Side-chain edits in a minibinder against a CRM domain-containing protein

A lone arginine sits in a loop of the target site, among acidic, polar and small or aliphatic residues spread over loops, a strand and a helix. The target is a CRM domain-containing protein from the FCB group of bacteria, and the design is a 94-residue minibinder.

Target sequence: MPDRLTASQRAHLRSLAHDQDPLIHVGKEGLTEAVEQAIAEAFNTRELVTIRVLDNAPRDVRDLAEAVAGALDDVRVVETRGGTALLYRPHPDDPEITLPEAATN

Starting binder sequence: HFLSPEERAEKVKELVEKAIETEDASEVQEFMREQLKYKKTPQDAEQLVFEVLREVFSALEELKKEDPEKFEKILKLIKEAVKRALREWLEENQ

Backbone model:
Amino acid sequence: MPDRLTASQRAHLRSLAHDQDPLIHVGKEGLTEAVEQAIAEAFNTRELVTIRVLDNAPRDVRDLAEAVAGALDDVRVVETRGGTALLYRPHPDDPEITLPEAATN
Amino acid sequence: HFLSPEERAEKVKELVEKAIETEDASEVQEFMREQLKYKKTPQDAEQLVFEVLREVFSALEELKKEDPEKFEKILKLIKEAVKRALREWLEENQ
């Protein structure tokens, strides 16, 4: 289950990002390599990134957020709300966010 | 001076092309300082930085394919220049 976040894990991440404004906007060009690289660069300094998908984007927020998660290693969609998506990527060597344990038993 | 998003992207492309030719990103840093003057909060300043970095990545797409080693060098110089301008702005504006 390492590729899925549990409900409690998503709630924890959502709480941590409560006051985070969108850092990157995605507009009519959609998900380009340049957008992917900008999001990857943001993850070099943080584990939670909020993006805004503008009304003129060619894909809705859910589809675009999932495409980002598919294009970048270890990125997960925590939630979508309106035109925003919260993305999570643990630092590969030194994670700062501690997730509640997944229910295993 | 204020630039529309399209005008900014054209200017960034020009600055990136010059950085490729000269291997110097000081004009990018000065451009970022000027554009950051219109920002009032750290969140707005960071958003501008990532918008410009997106435009930088777009301007470097062909170089990445043609000369990956030079791409990495130029990208590193530009990222440092942009981040230096942001750091200066944050120190001045808290």

All structures here are predicted, and every effect on binding is judged from the computed interface rather than measured. Each step edits the parent sequence, meaning the best design up to that point, and is compared with it. Edited positions always belong to the binder.

Problem 1. F71, on binder helix 4, has no consistent contact with the target. What does F71Y do?

Solution. The variant ranks far higher and becomes the parent sequence. Y71 forms a hydrogen bond with target Q37. Tyrosine keeps the aromatic ring and adds a hydroxyl, which probably lets this position reach a polar partner on the target helix with little rearrangement.

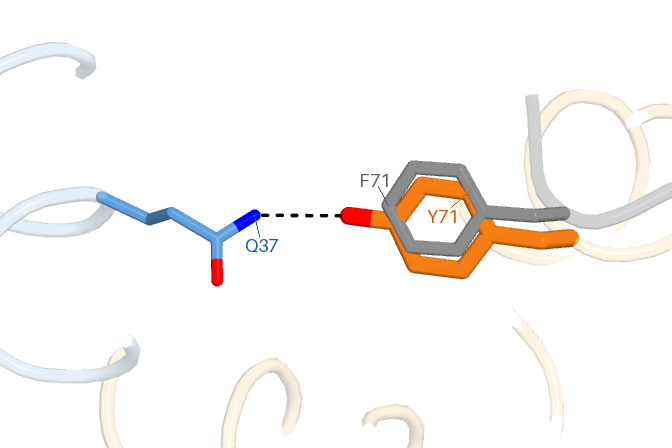
F71Y beside target Q37, with the old side chain in gray, the new one in orange and target residues in blue. Throughout, dashed lines are the polar contacts of just the one model drawn; only those that persist from model to model count as bonds in the text.

Problem 2. F57, on binder helix 3, rests against target A34, Q37 and A38. How does the same substitution fare here, as F57Y?

Solution. It ranks lower and is dropped. Y57 touches the same residues, so the contacts alone do not explain the loss. One possibility is that a hydroxyl near the alanines gives up water without finding a new partner.

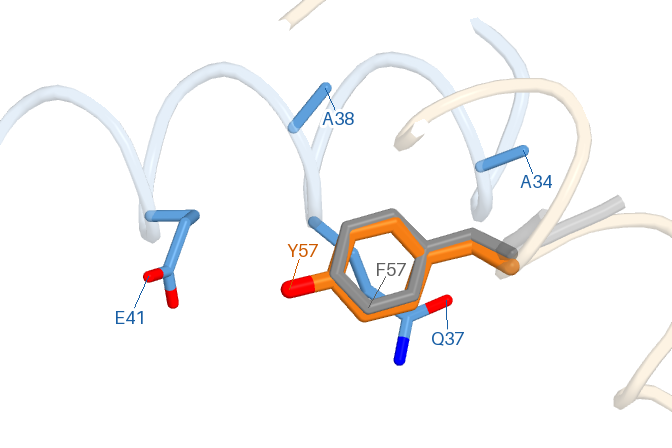
F57Y with target A34, Q37, A38 and E41.

Problem 3. On helix 3, Q47 hydrogen-bonds to H25 of the target strand, while E61 lies near the similarly charged target E33. What happens with Q47L and E61L together?

Solution. The pair is predicted to be helpful, and both edits are carried forward. L47 lies against target L23 and H25, and L61 against target E33. Added nonpolar contact and relief of charge repulsion are both plausible causes, which this step cannot separate.

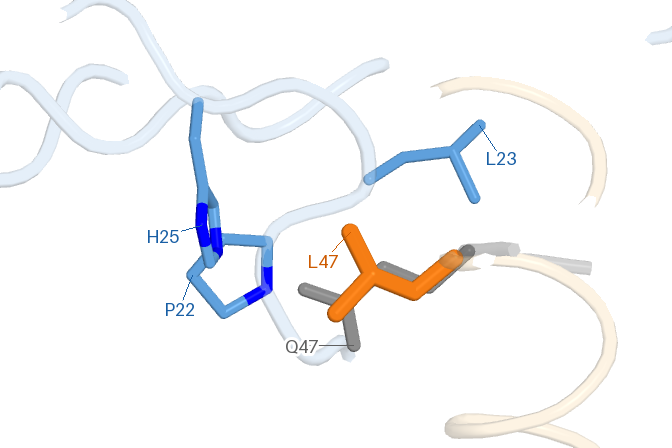
Q47L with target P22, L23 and H25.

Problem 4. L47 now covers target L23 and H25. What follows from reversing that edit alone, with L47Q?

Solution. The reversal ranks lower, so leucine stays. Q47 recovers its hydrogen bond to target H25 but loses target L23, and binder D44 comes close to target D21, another negative charge. This isolates a benefit of L47, whose nonpolar packing seems to be worth more here than the hydrogen bond.

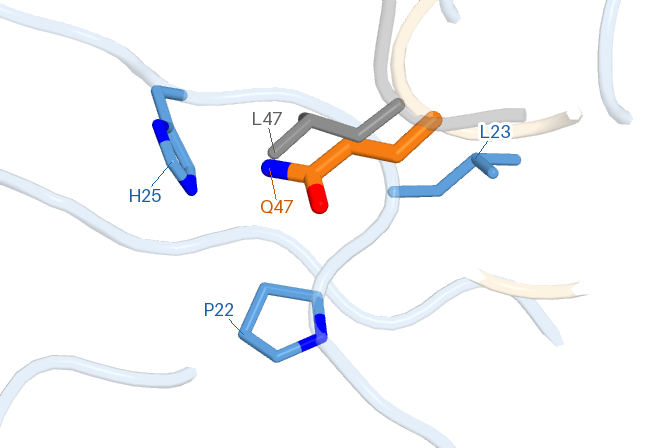
L47Q with target P22, L23 and H25.

Problem 5. In the current parent sequence, F57 touches target E41 as well as A34, Q37 and A38. How does F57Y rank in this background?

Solution. It ranks far lower, and phenylalanine remains. Y57 keeps target A34, Q37 and A38 but lacks the contact with E41. The hydroxyl may keep the ring from settling fully onto the target helix.

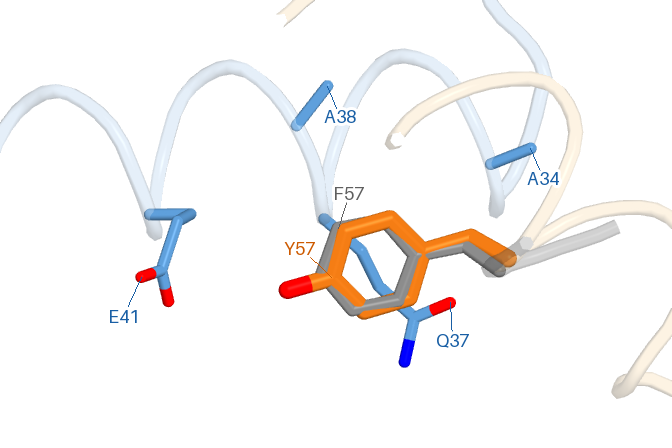
F57Y among target A34, Q37, A38 and E41.

Problem 6. F50, on helix 3, spans target L23 in a loop and target E41 and A42 in the helix. What is the effect of F50W?

Solution. The edit is predicted to be harmful and is not kept. W50 retains those neighbors and also reaches target I24, so lost contact is not the explanation. The larger ring may fit less comfortably between loop and helix.

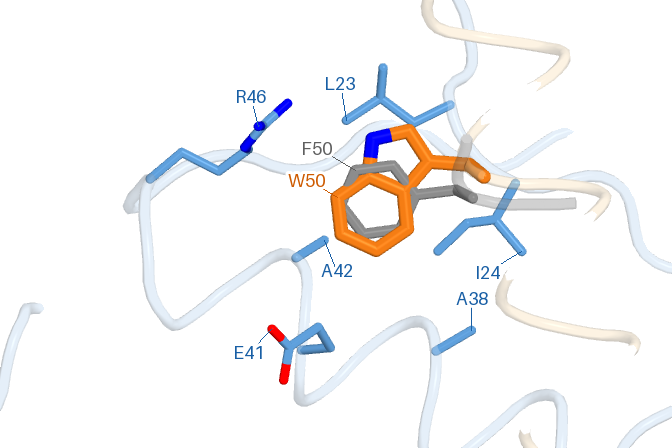
F50W with target L23, I24, A38, E41, A42 and R46.

Problem 7. R54, on helix 3, leans on target A34 and V35. Where does R54W rank?

Solution. Far below the parent sequence, which stands. The prediction yields no reliable arrangement of the complex, so new contacts cannot be read. A broad, rigid indole may be too bulky where a flexible arginine can bend aside.

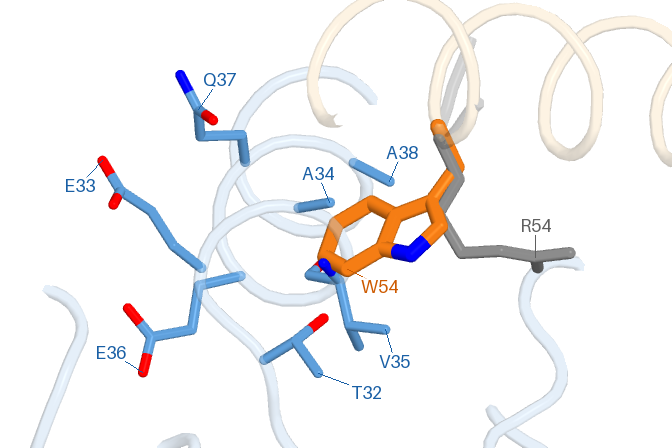
R54W laid onto the parent's pose, with target residues T32 through A38.

Problem 8. F50 sits against target L23, E41 and A42. What does the aliphatic replacement F50L do?

Solution. It is predicted to be very harmful and is discarded. The binder can no longer be placed with confidence. Leucine is hydrophobic too, so the position probably depends on the reach and flat face of a ring.

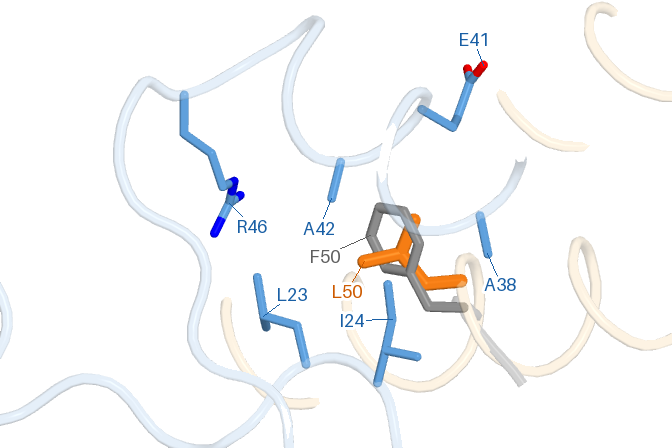
F50L with target L23, I24, A38, E41, A42 and R46.

Problem 9. F57 lies across target A34, Q37, A38 and E41. How does a different ring, F57H, compare?

Solution. Histidine ranks far lower and is set aside. No trustworthy binding geometry emerges. Its smaller, more polar ring is probably a poor cover for the methyl groups of the target alanines.

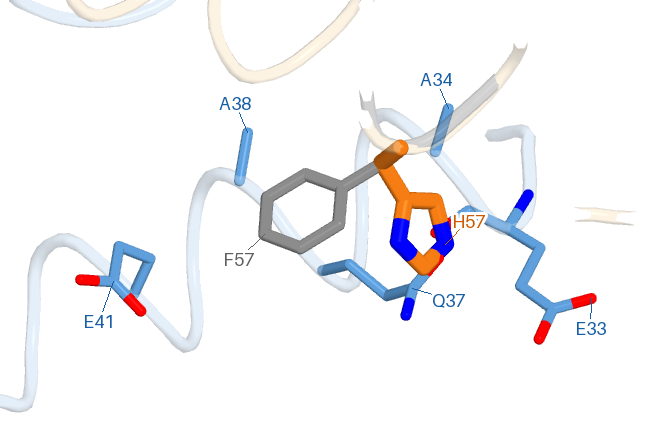
F57H laid onto the parent's pose, with target E33, A34, Q37, A38 and E41.

Problem 10. Binder E46, on helix 3, touches target L23 and forms a salt bridge with the loop arginine, target R46. What comes of E46Q?

Solution. The design falls far in rank, so glutamate is retained. The modelled placement becomes uncertain. Glutamine has nearly the same size but no charge, which points to the salt bridge as the important feature.

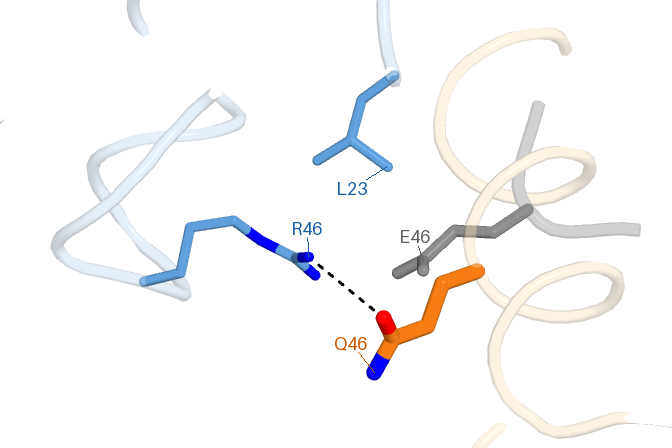
E46Q with target L23 and R46.

Problem 11. F50 meets target L23, E41 and A42, and L61 meets target E33. How do F50L and L61E fare together?

Solution. They rank far lower, and neither is kept. The complex has no dependable pose. F50L alone already causes a large drop, so the cost, if any, of returning a negative charge beside target E33 remains unknown.

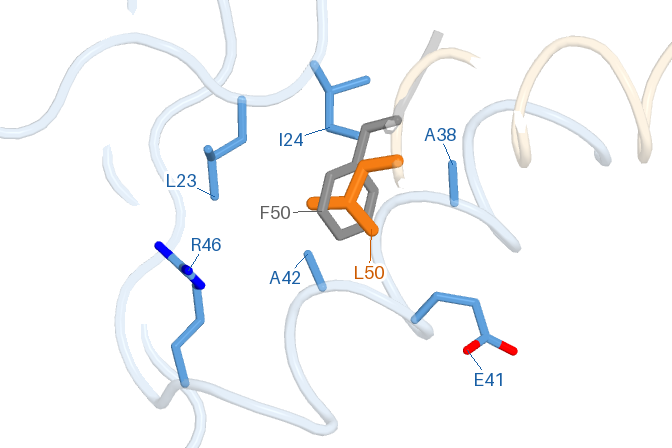
F50L from the paired edit, with target L23, I24, A38, E41, A42 and R46.

Problem 12. F50 contacts target L23, E41 and A42, while Y71 hydrogen-bonds to target Q37. What is the result of F50Y with Y71L?

Solution. The combination is predicted to be very harmful, leaving the parent sequence unchanged. Its structure is too uncertain to interpret. Leucine cannot make the hydrogen bond of Y71, and a hydroxyl at position 50 may be awkward to bury, but either edit or both could be responsible.

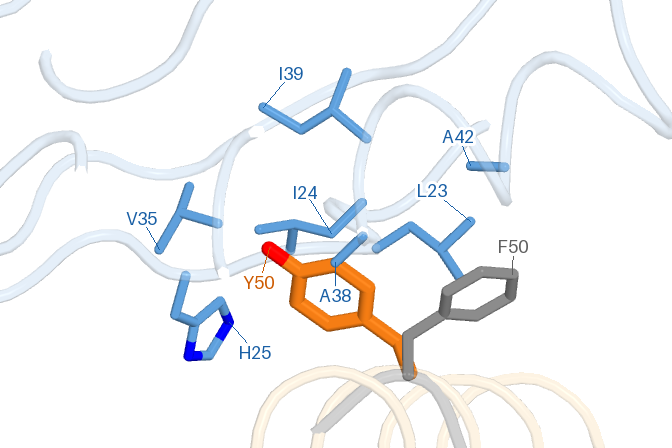
F50Y laid onto the parent's pose, with target L23, I24, H25, V35, A38, I39 and A42.

Problem 13. The ring of F57 covers target A34, Q37, A38 and E41. What happens when F57E puts an acid there?

Solution. The variant ranks far lower and is dropped. The prediction does not settle on a bound position. Glutamate removes the ring and would bring negative charge near target E41, both likely disadvantages.

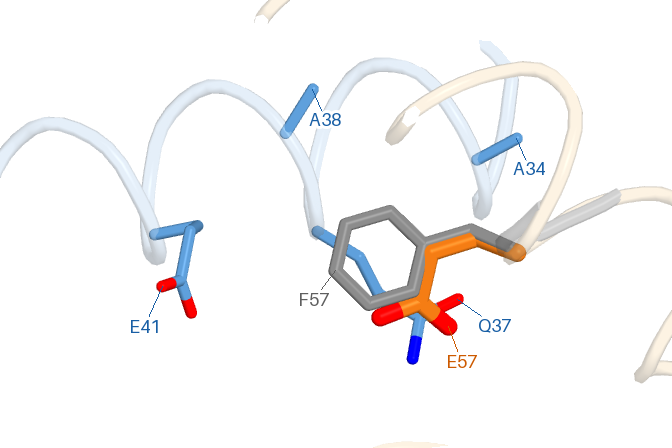
F57E laid onto the parent's pose, with target A34, Q37, A38 and E41.

Problem 14. Binder E46 has a nonpolar neighbor, target L23, and a charged partner, target R46. How does E46I rank?

Solution. Far lower, so E46 stays. No convincing complex is predicted. Isoleucine could in principle touch target L23, but like glutamine it cannot pair with the arginine's charge, strengthening the inference that this position needs an acid.

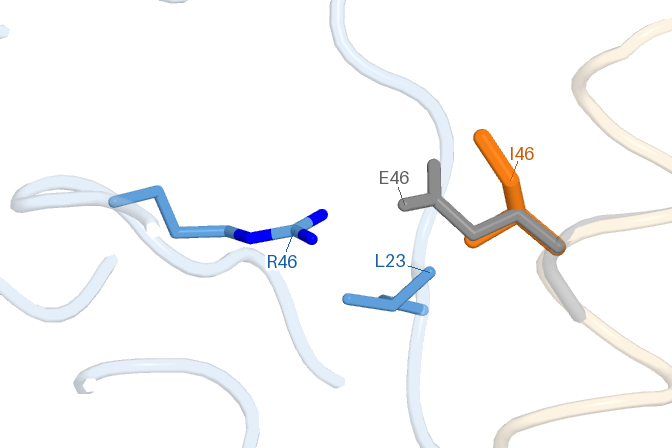
E46I laid onto the parent's pose, with target L23 and R46.

Problem 15. F57 faces target A34, Q37, A38 and E41. What does the larger aromatic side chain of F57W do?

Solution. Tryptophan is predicted to be very harmful and is not adopted. Its contacts cannot be assigned reliably. Aromatic character alone appears insufficient, and the size and shape of the ring probably matter too.

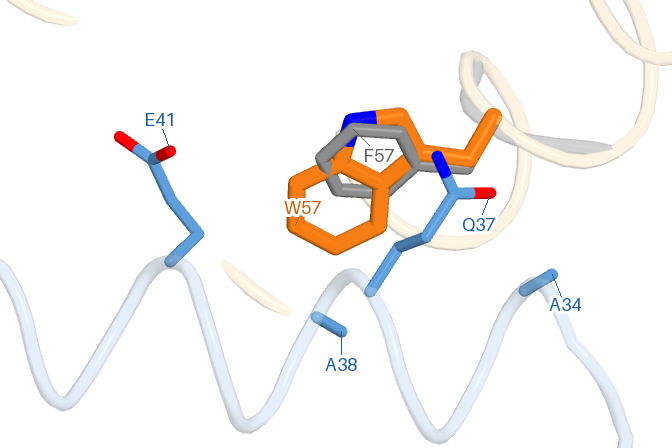
F57W laid onto the parent's pose, with target A34, Q37, A38 and E41.

Problem 16. R54 lies along target A34 and V35. What is the effect of the shorter, branched side chain in R54I?

Solution. The variant ranks higher and becomes the parent sequence. I54 nestles against target V35 and A38. Nearby, binder F50 gains contact with target I24, while binder L47 loses target L23. A compact hydrophobic residue probably matches this nonpolar patch better than charged arginine or bulky tryptophan.

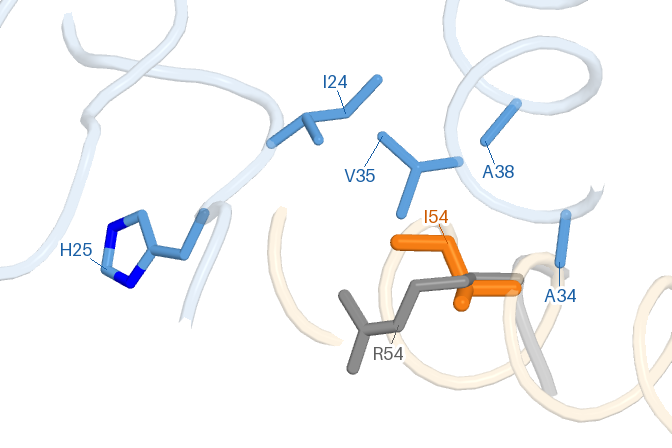
R54I with target I24, H25, A34, V35 and A38.

Problem 17. F57 still touches target A34, Q37, A38 and the acidic E41. How does the positive charge of F57K fare?

Solution. Lysine ranks far lower, and F57 is kept. The binder's placement is unreliable. Any attraction to target E41 apparently fails to make up for losing the ring over the alanines.

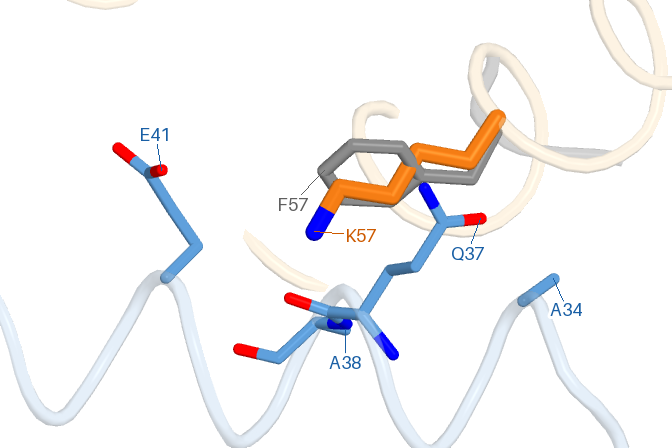
F57K laid onto the parent's pose, with target A34, Q37, A38 and E41.

Problem 18. I54 contacts target V35 and A38. What follows from I54Q?

Solution. The edit is predicted to be very harmful, so isoleucine stays. Q54 keeps target A38 but loses V35. Binder F50 also loses target I24, although binder L47 regains target L23. A polar amide probably cannot replace the branched hydrocarbon against valine.

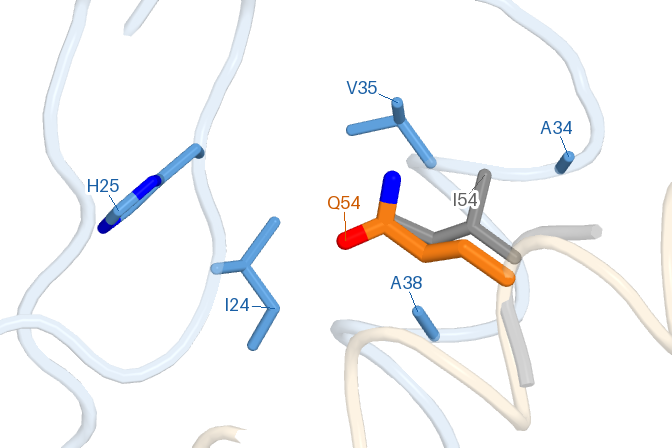
I54Q with target I24, H25, A34, V35 and A38.

The best design overall comes from step 16. It carries Q47L, R54I, E61L and F71Y, ranks far higher than the start, and has a confidently predicted interface.

Final binder sequence: HFLSPEERAEKVKELVEKAIETEDASEVQEFMREQLKYKKTPQDAELLVFEVLIEVFSALLELKKEDPEKYEKILKLIKEAVKRALREWLEENQ

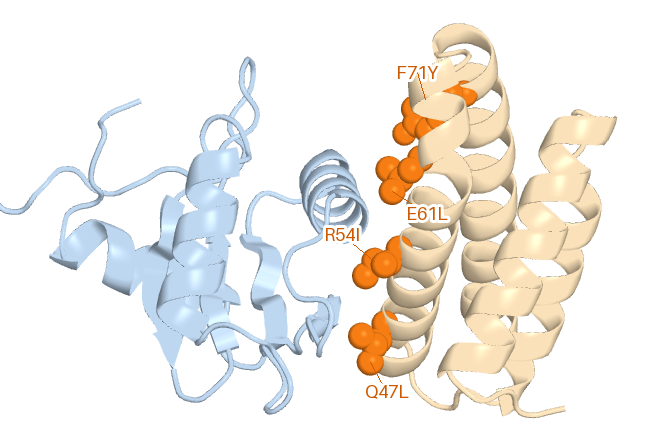
The whole final complex, with the target in pale blue, the binder in pale orange and side chains that differ from the start as orange spheres.

Against this target, the predictions favor a hydrophobic stripe along binder helix 3. It consists of leucine at 47 against target H25, phenylalanine at 50 against target L23, I24, E41 and A42, isoleucine at 54 on target V35 and A38, and phenylalanine at 57 over target A34, Q37, A38 and E41. Leucine at 61 extends the stripe to target E33, although its own contribution is not isolated.

Around that stripe, the predictions favor matched polar partners, above all glutamate at binder position 46 for target R46 and tyrosine at 71 for target Q37. Binder K64 and K79 form modelled salt bridges with target E33 and E41 respectively, and binder Q43 touches target D21, but no step tests them. The changes to avoid for predicted binding are removing the charge at 46, returning glutamine to 47, putting leucine or tryptophan at 50, and putting tryptophan or glutamine at 54. Position 57 is best left as phenylalanine, since every replacement tried there, aromatic or charged, ranks lower.